# A nanobody interface on a Streptomyces EF-Tu/IF-2/RF-3 family GTPase

Target sequence, possibly a single domain of the GTPase: MEKPFLMSVEDVFCLQQGRMVMLTGRIERGRVRKGDEVEIVGLGVGATARVADIDASHVRIDEAGADMNVGVLLRGIAADAVERGHVLATPGSISAHACFAADITLKQVRV

Starting nanobody (VHH): DVQLQASGGGSVQAGGSLRLSCVASQNILTFLVMGWYRQVPGSQRERVALITSGDTDYAGSVEGRFTISRDNAKNSIYLQMNNLKPEDSAVYYCRAGIRGSYWGQGTQVTVSS

Structure prediction before any mutation:
């Protein structure tokens, strides 16, 4: 069983006049795949979206794993609903309260 | 730290053209996104154009007149600005992102009627 996906959102880019957003960051654990459902988690937010595409190092790819710097492209999410400091994760794998504690937890589970 | 050097601004009459350049200190293929923003005094910076691995995107006010492009061999992006209007007058900044964003120094564009 693979680890649940987790990526801290470092930046947000609005594309296609707001119909698509790119969330950038480094994947902390797990893997994300084109077509996956993902959850945006943070204080005052909780939403699910489907991964439309993944961008890594100048190319679109179907799958990315831990330690990669990626842009995860999502449809159906307003760009102002996501900000730096939120996390993108496997649905149900992390709570909003855990986002505050996630910095401590991520340091402890890093291998 | 990433350094971005923007150039190519200047003064032109309405209807004219300018080409802006932004040279990066590292291989631009490592960035997830690059682009151009502009700012007039007293306003926030606004997005003008973005380029990713698979998309270009433009603000509605410049679509059809401006073209963003990339030259990997020169570690540069460009903004070709055609049919310039007085409302395009601003300081133009290049931006590059990998995990966060880096900004270049601005280059002034002034369009007279």
């Amino acid at each position: 069983m693979e680890k649940p996906f987790l990526m801290s959102v470092e930046d947000v880019f609005c594309l296609q006049q707001g119909r698509m957003v790119m969330l950038t960051g480094r994947i902390e654990r797990g893997r994300v795949r084109k077509g996956d459902e993902v959850e945006i988690v943070g204080l005052g937010v909780g939403a699910t979206a489907r991964v439309a595409d993944i961008d890594a190092s100048h190319v679109r790819i179907d799958e990315a794993g831990a330690d990669m710097n990626v842009g995860v492209l999502l449809r159906g999410i307003a760009a102002d609903a996501v900000e730096r400091g939120h996390v993108l994760a496997t649905p149900g794998s992390i709570s909003a309260h855990a986002c505050f504690a996630a910095d401590i937890t991520l340091k402890q589970v890093r291998v | 730290d990433v350094q971005l050097q923007a150039s190519g601004g200047g003064s032109v009459q309405a209807g004219g053209s300018l080409r802006l350049s932004c040279v990066a200190s590292q291989n631009i293929l490592t960035f997830l996104v690059m682009g151009w923003y502009r700012q007039v005094p007293g306003s926030q910076r606004e997005r003008v154009a973005l380029i990713t691995s698979g998309d270009t995107d433009y603000a509605g006010s410049v679509e059809g007149r401006f073209t963003i492009s990339r030259d990997n061999a020169k570690n540069s992006i460009y903004l070709q600005m055609n049919n310039l209007k007085p409302e395009d007058s601003a300081v133009y900044y290049c931006r590059a992102g990998i995990r966060g964003s880096y900004w270049g120094q601005g280059t002034q564009v002034t369009v007279s009627s």

The site lay across target strands carrying Glu10, Asp11, Phe13, Leu15, Met22, Thr24, Asp55 and Val70, with His58 and Arg60 in an adjoining loop. The binder's CDR1 met the strand surface and His58, CDR2 reached from Phe13 to Arg60, and CDR3 faced the acidic pair Glu10 and Asp11.

All structures and binding changes here were computed, not measured. Each mutant was compared with the reference, the best design up to that point. Edits always name binder residues, and numbering is sequential along each chain rather than following an antibody scheme.

## CDR3 at the acidic pair, CDR1 on the strands

The first mutant combined Arg95→Asn and Arg99→Glu, for a predicted loss. These CDR3 arginines had formed salt bridges with the target's Asp11 and Glu10, respectively, and the mutant could not be placed reliably. Removing positive charge while adding an acid beside an acidic patch may have been the cause, though the edits were not separated.

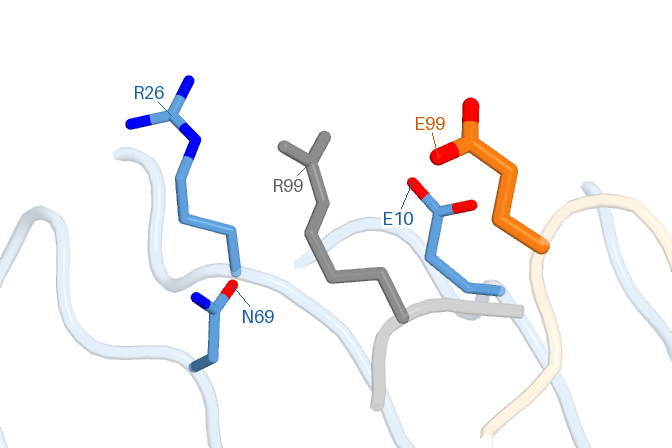
Arg99→Glu laid onto the reference pose near target Glu10, Arg26 and Asn69, with the old side chain gray, the new one orange and target residues blue. These views use one predicted model apiece and draw its polar contacts as dashes; a bond that most other predictions lack is treated as absent in the text.

Leu32→Tyr was predicted to bind worse. The CDR1 leucine had rested against the target's Thr24, Ala56 and Val70, whereas tyrosine left the binding geometry uncertain. Its long, rigid ring may not have fitted that space.

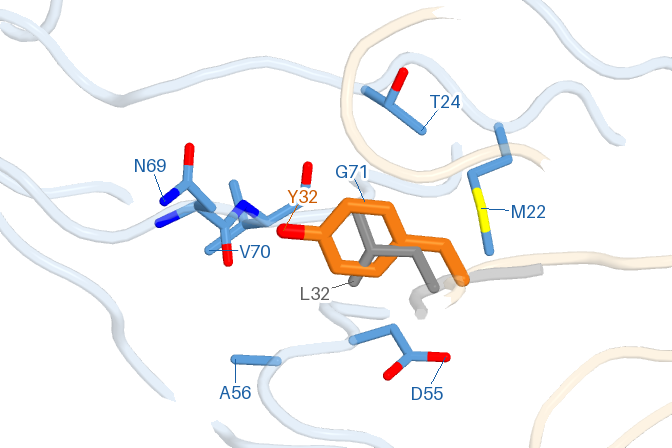
Leu32→Tyr beside target Thr24, Ala56 and Val70.

Leu32→Gly left predicted binding about the same. Glycine gave up the leucine's packing and only grazed the target's Asp55 and His58. However, the binder's Ile98 gained a backbone hydrogen bond to target Thr24 and contact with target Val70, which perhaps compensated.

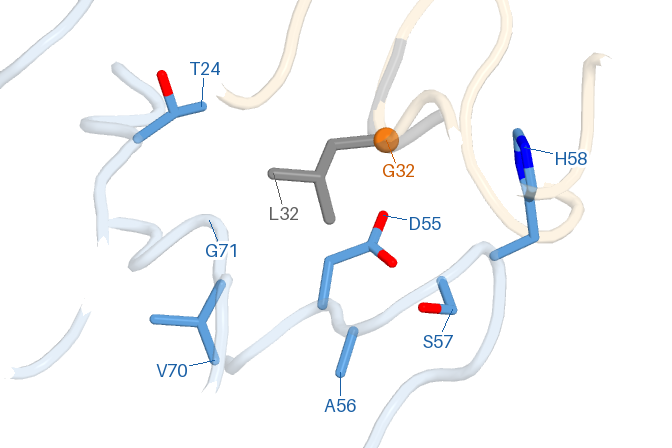
Leu32→Gly with target Thr24, Asp55, His58 and Val70.

## CDR2 near Arg60 and Gln16, and the end of CDR3

Asp55→Glu in CDR2 made little predicted difference. Both acids formed a salt bridge with the target's Arg60, suggesting that the pairing could accommodate an extra methylene.

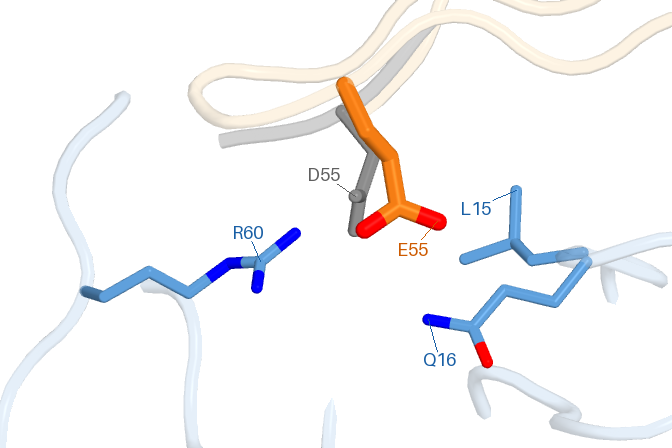
Binder Asp55→Glu near target Leu15, Gln16 and Arg60.

Together, Gly100→Lys and Ser101→Lys gave a predicted loss. The glycine had lain at the edge of the target's Glu10 and Asp11, and the serine had hydrogen-bonded to Asp11. Although lysines complement those acids in charge, no dependable complex emerged. This end of CDR3 may have had little room for long side chains.

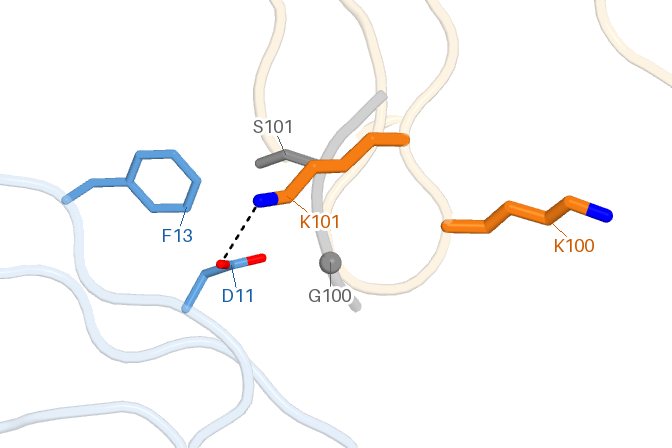
Gly100→Lys and Ser101→Lys near target Asp11 and Phe13.

Ser53→Gly brought a predicted gain and became the reference. The CDR2 serine had hydrogen-bonded to the target's Asp55 and Arg60 and touched His58, while glycine held only a backbone hydrogen bond to that aspartate. Elsewhere, binder Leu32 reached target Asn69, and the framework's Arg47 and Arg70 gained contacts with target Cys14 and His58, respectively. Binder Arg99 also lost its closeness to the like-charged target Arg26. The benefit may have come from this wider resettling.

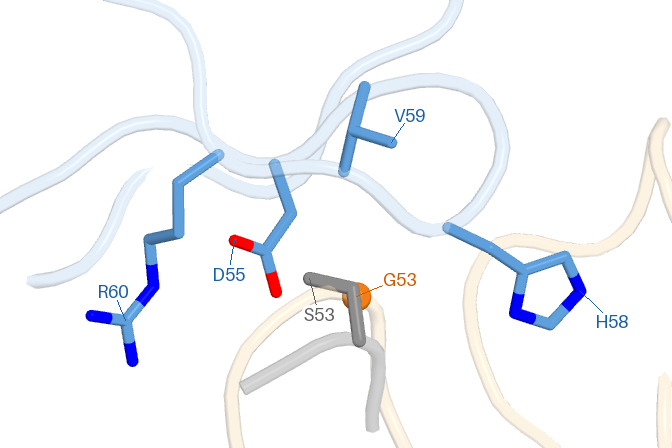
Ser53→Gly beside target Asp55, His58 and Arg60.

With Asp57→Asn, the nanobody was predicted to bind far worse. This CDR2 aspartate had lain against the target's Leu15 and hydrogen-bonded to the backbone of Gln16, and the mutant had no trustworthy placement. Since asparagine is nearly the same size, the charge or the stronger hydrogen-bond acceptance of the carboxylate probably mattered.

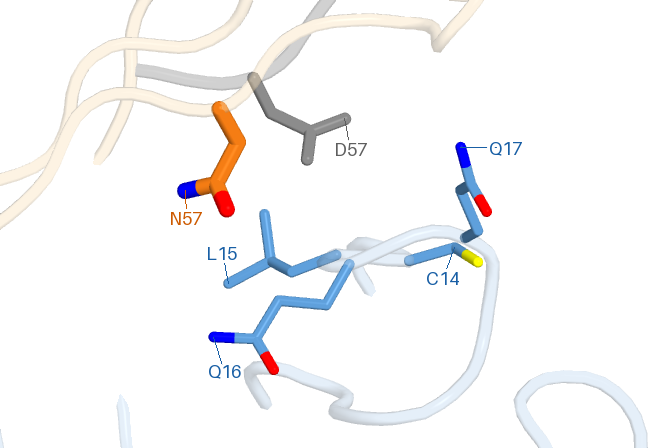
Asp57→Asn near target Leu15 and Gln16.

Pairing Gly53→Val with Asp55→Arg left the prediction essentially level. Valine traded glycine's hydrogen bond for packing along the target's His58, Val59 and Arg60, plus a backbone hydrogen bond to Arg60. The new arginine formed a salt bridge with target Asp53, but sat near target Arg60, which the old aspartate had attracted. Binder Arg70 also let go of target His58, so gains and losses may have cancelled.

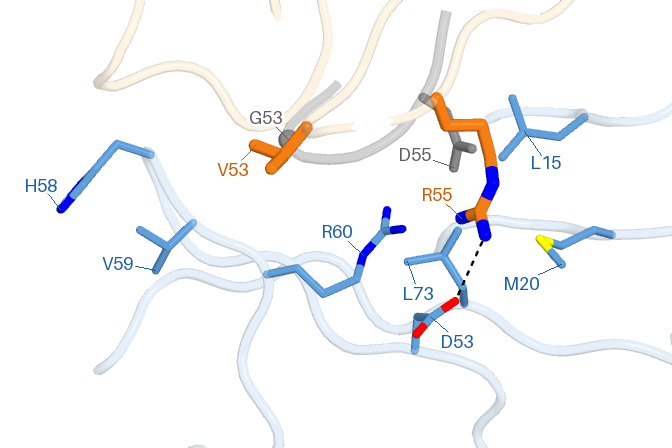
Binder Gly53→Val and Asp55→Arg among target Asp53, His58, Val59 and Arg60.

## Around the target's Asp11 and Asn69

A large predicted loss followed Arg95→Thr with Ile98→His. The arginine had paired with the target's Asp11 and leaned on Phe13, and the isoleucine had touched target Asn69. No convincing arrangement was found for the mutant. Threonine's lack of reach and charge, histidine's polar ring, or both could have been responsible.

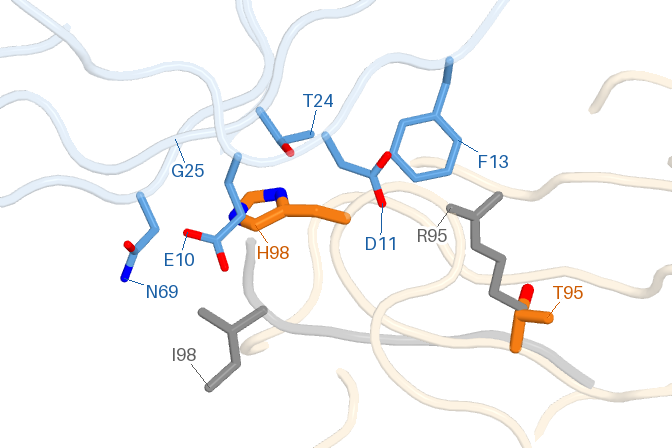
Arg95→Thr and Ile98→His laid onto the reference pose near target Asp11, Phe13 and Asn69.

Gly100→Asp alone was predicted to bind far worse, and its position on the target was unresolved. An acid where glycine had skirted the target's Glu10 and Asp11 could be repelled. Yet the earlier mutant with lysine here had also lost ground, so the loop may have needed glycine's small size or backbone freedom.

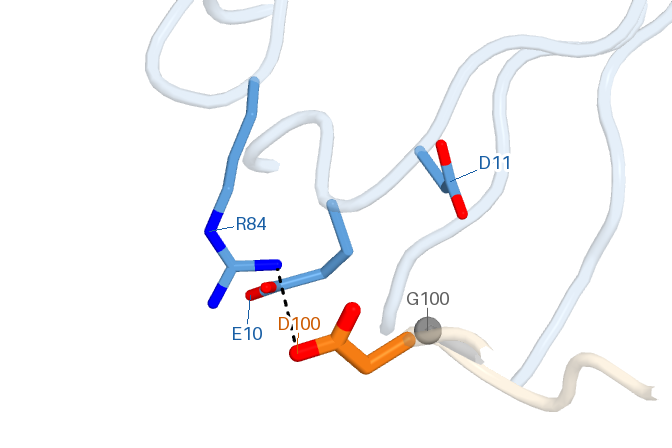
Gly100→Asp near target Glu10, Asp11 and Arg84.

The CDR1 pair Leu29→Tyr and Leu32→Tyr produced a large predicted loss. Leu29 had only brushed the target's Ser57 and His58, while Leu32 had nestled among target Thr24, Ala56, Asn69 and Val70. The mutant did not dock convincingly. Tyrosine at 32 had already been unfavorable alone, so this said little about position 29.

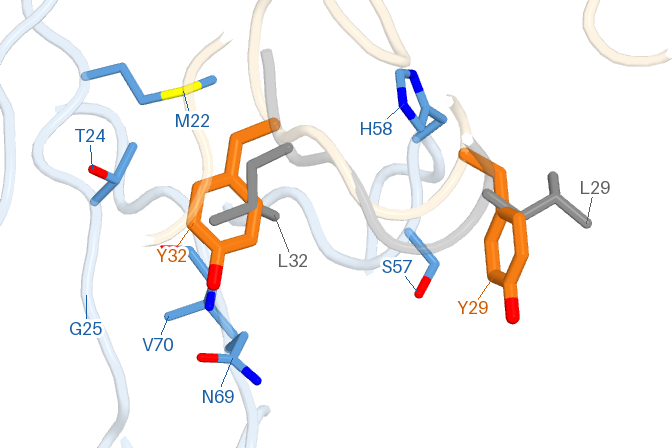
Leu29→Tyr and Leu32→Tyr with target Thr24, Ser57, His58, Asn69 and Val70.

For Ser101→Phe, the result was a predicted loss. The serine was by then only loosely in touch with the target's Asp11 and Phe13, and the new ring did settle against Phe13. But binder Leu32 lost target Ala56, and binder Arg99 was again close to target Arg26. The added bulk may have disturbed the fit more than the aromatic contact helped.

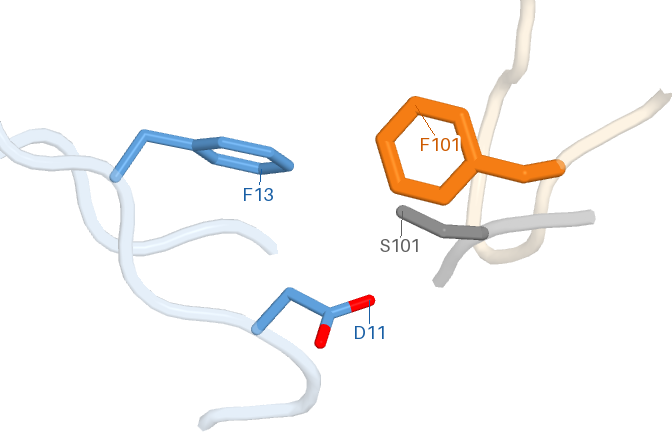
Ser101→Phe beside target Asp11 and Phe13.

## From the target's Phe13 and Met22 to the His58 loop

Val33→Trp with Gly54→Arg was predicted to bind better, and both edits were carried forward. In CDR1, valine had touched the target's Phe13 and Met22, while tryptophan met Phe13 alone, with a broader aromatic face. In CDR2, glycine had made little contact, whereas arginine lay against target Arg60 despite their like charges. Binder Arg47 shifted from target Cys14 to Phe13, and binder Asp55 gained target Leu15 and Gln16. Neither edit could be credited alone. Binder Arg95 lost its contacts with target Asp11 and Phe13, so these appeared dispensable in this setting.

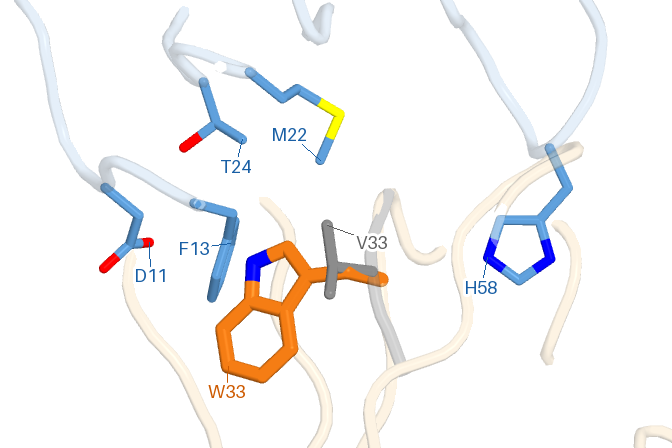
Val33→Trp with target Asp11, Phe13 and Met22.

Arg54→Trp and Arg99→Gly together yielded a predicted gain and set a new reference. Tryptophan lay against the target's Asp55 and Arg60, offering a neutral ring where two positive charges had met. Glycine gave up the arginine's packing against target Arg26 and Asn69, but made a backbone hydrogen bond to Asn69. Each edit removed an arginine from beside a target arginine, so reduced repulsion was a plausible explanation, with the shares unknown.

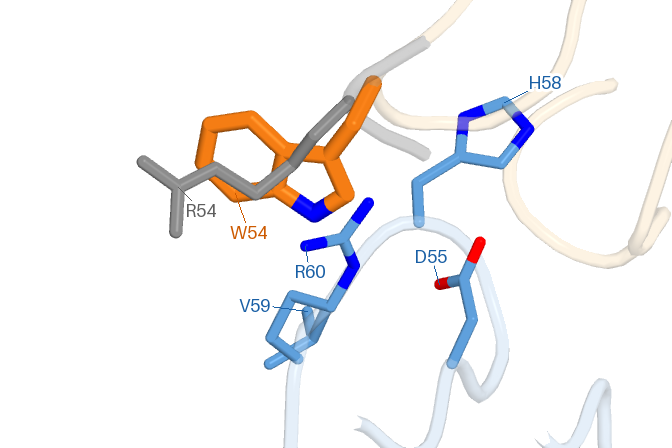
Arg54→Trp beside target Asp55, His58 and Arg60.

The mutant carrying Leu32→Phe and Leu50→Arg was predicted to bind far worse. Leu32 had contacted the target's Thr24, Asn69 and Val70, and Leu50 in CDR2 had covered target Phe13. The complex could no longer be modelled with confidence. Crowding by a ring at 32, a charge in the nonpolar contact at 50, or both may have been the problem.

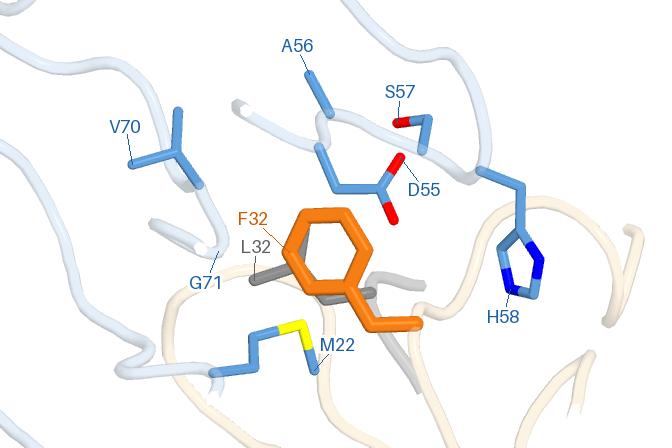
Leu32→Phe near target Met22, Asp55, Ala56 and Val70.

Leu32→Tyr, tried alone on this reference, gave a large predicted loss. Leucine's contacts with the target's Thr24, Asn69 and Val70 again gave way to an uncertain placement. The intervening edits had apparently not made room for a ring.

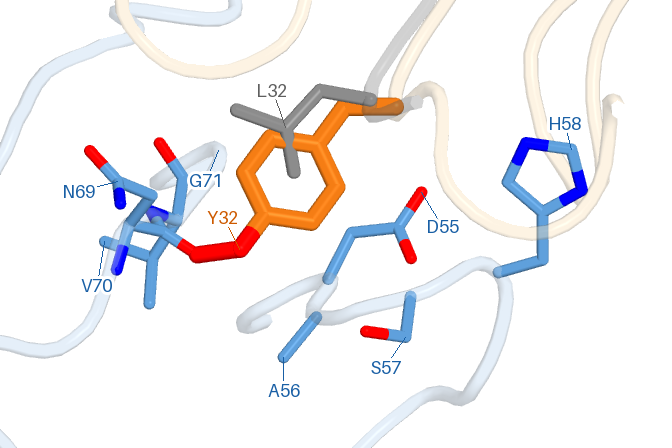
Leu32→Tyr among target Asp55, Ala56, Asn69 and Val70.

Thr52→Ser also came out as a large predicted loss. The CDR2 threonine had pressed against the target's Met22, while serine scarcely reached Met22 or target Asp55. Farther away, binder Ile98 and Gly99 both lost target Asn69. Threonine's methyl group may therefore have helped seat the whole interface.

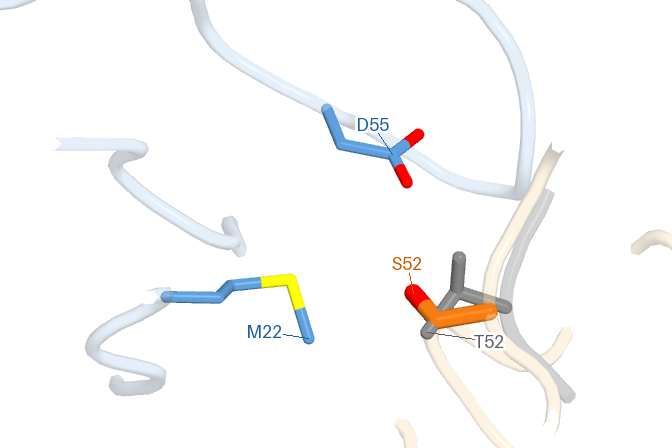
Thr52→Ser beside target Met22 and Asp55.

Gly53→Ser, restoring the original residue, was predicted to bind better and was kept. Glycine had by then only faint contact with the target's Asp55 and His58. Serine hydrogen-bonded to that aspartate, touched His58 and made a backbone hydrogen bond to target Arg60. Binder Trp33 gained a hydrogen bond to target Asp11, and binder Trp54 gained target Met22 and Asp53, although hydrogen bonds to target Gln16 and Asn69 were lost. The opposite edit had helped earlier, so the preference here seemed to depend on the surrounding residues, perhaps the new tryptophans.

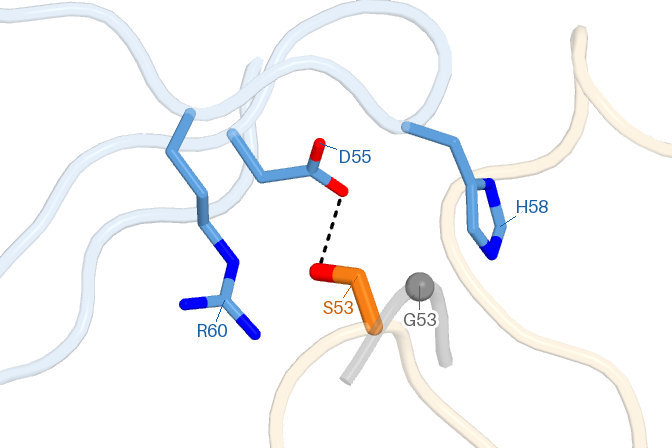
Gly53→Ser beside target Asp55, His58 and Arg60.

## The whole interface

The best design overall was this last mutant: DVQLQASGGGSVQAGGSLRLSCVASQNILTFLWMGWYRQVPGSQRERVALITSWDTDYAGSVEGRFTISRDNAKNSIYLQMNNLKPEDSAVYYCRAGIGGSYWGQGTQVTVSS

It differed from the start by Val33→Trp, Gly54→Trp and Arg99→Gly. It was predicted to bind far better than the starting nanobody, and its interface was modelled with confidence.

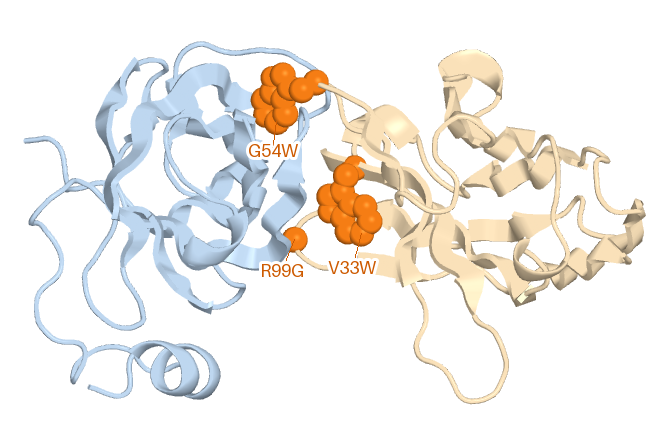
The final complex, with the target pale blue, the binder pale orange and side chains that differ from the start as orange spheres.

The predictions favored large aromatics at binder positions 33 and 54, though each arrived alongside another edit. Trp33 met the target's Phe13 and Asp11, with binder Arg47 and Leu50 also covering Phe13. Trp54 spread across target Met22, Asp53 to Asp55, Arg60 and Gly71 to Leu73.

Smaller binder residues filled in around them: threonine rather than serine at 52 against target Met22, and leucine at 32 against target Thr24 and Val70, where glycine was also tolerated. With the tryptophans present, serine was preferred at 53 for its hydrogen bonding. The target's His58 was held by this serine, the CDR1 backbone and framework Arg70. Aspartate was favored over asparagine at binder position 57, although it was not among the final contacts.

The predictions argued against rings at binder position 32, side chains at 100 and bulk at 101. Positive charge near the target's Arg26 or Arg60 also looked best avoided, and simply adding lysines opposite its Glu10 and Asp11 brought no predicted benefit.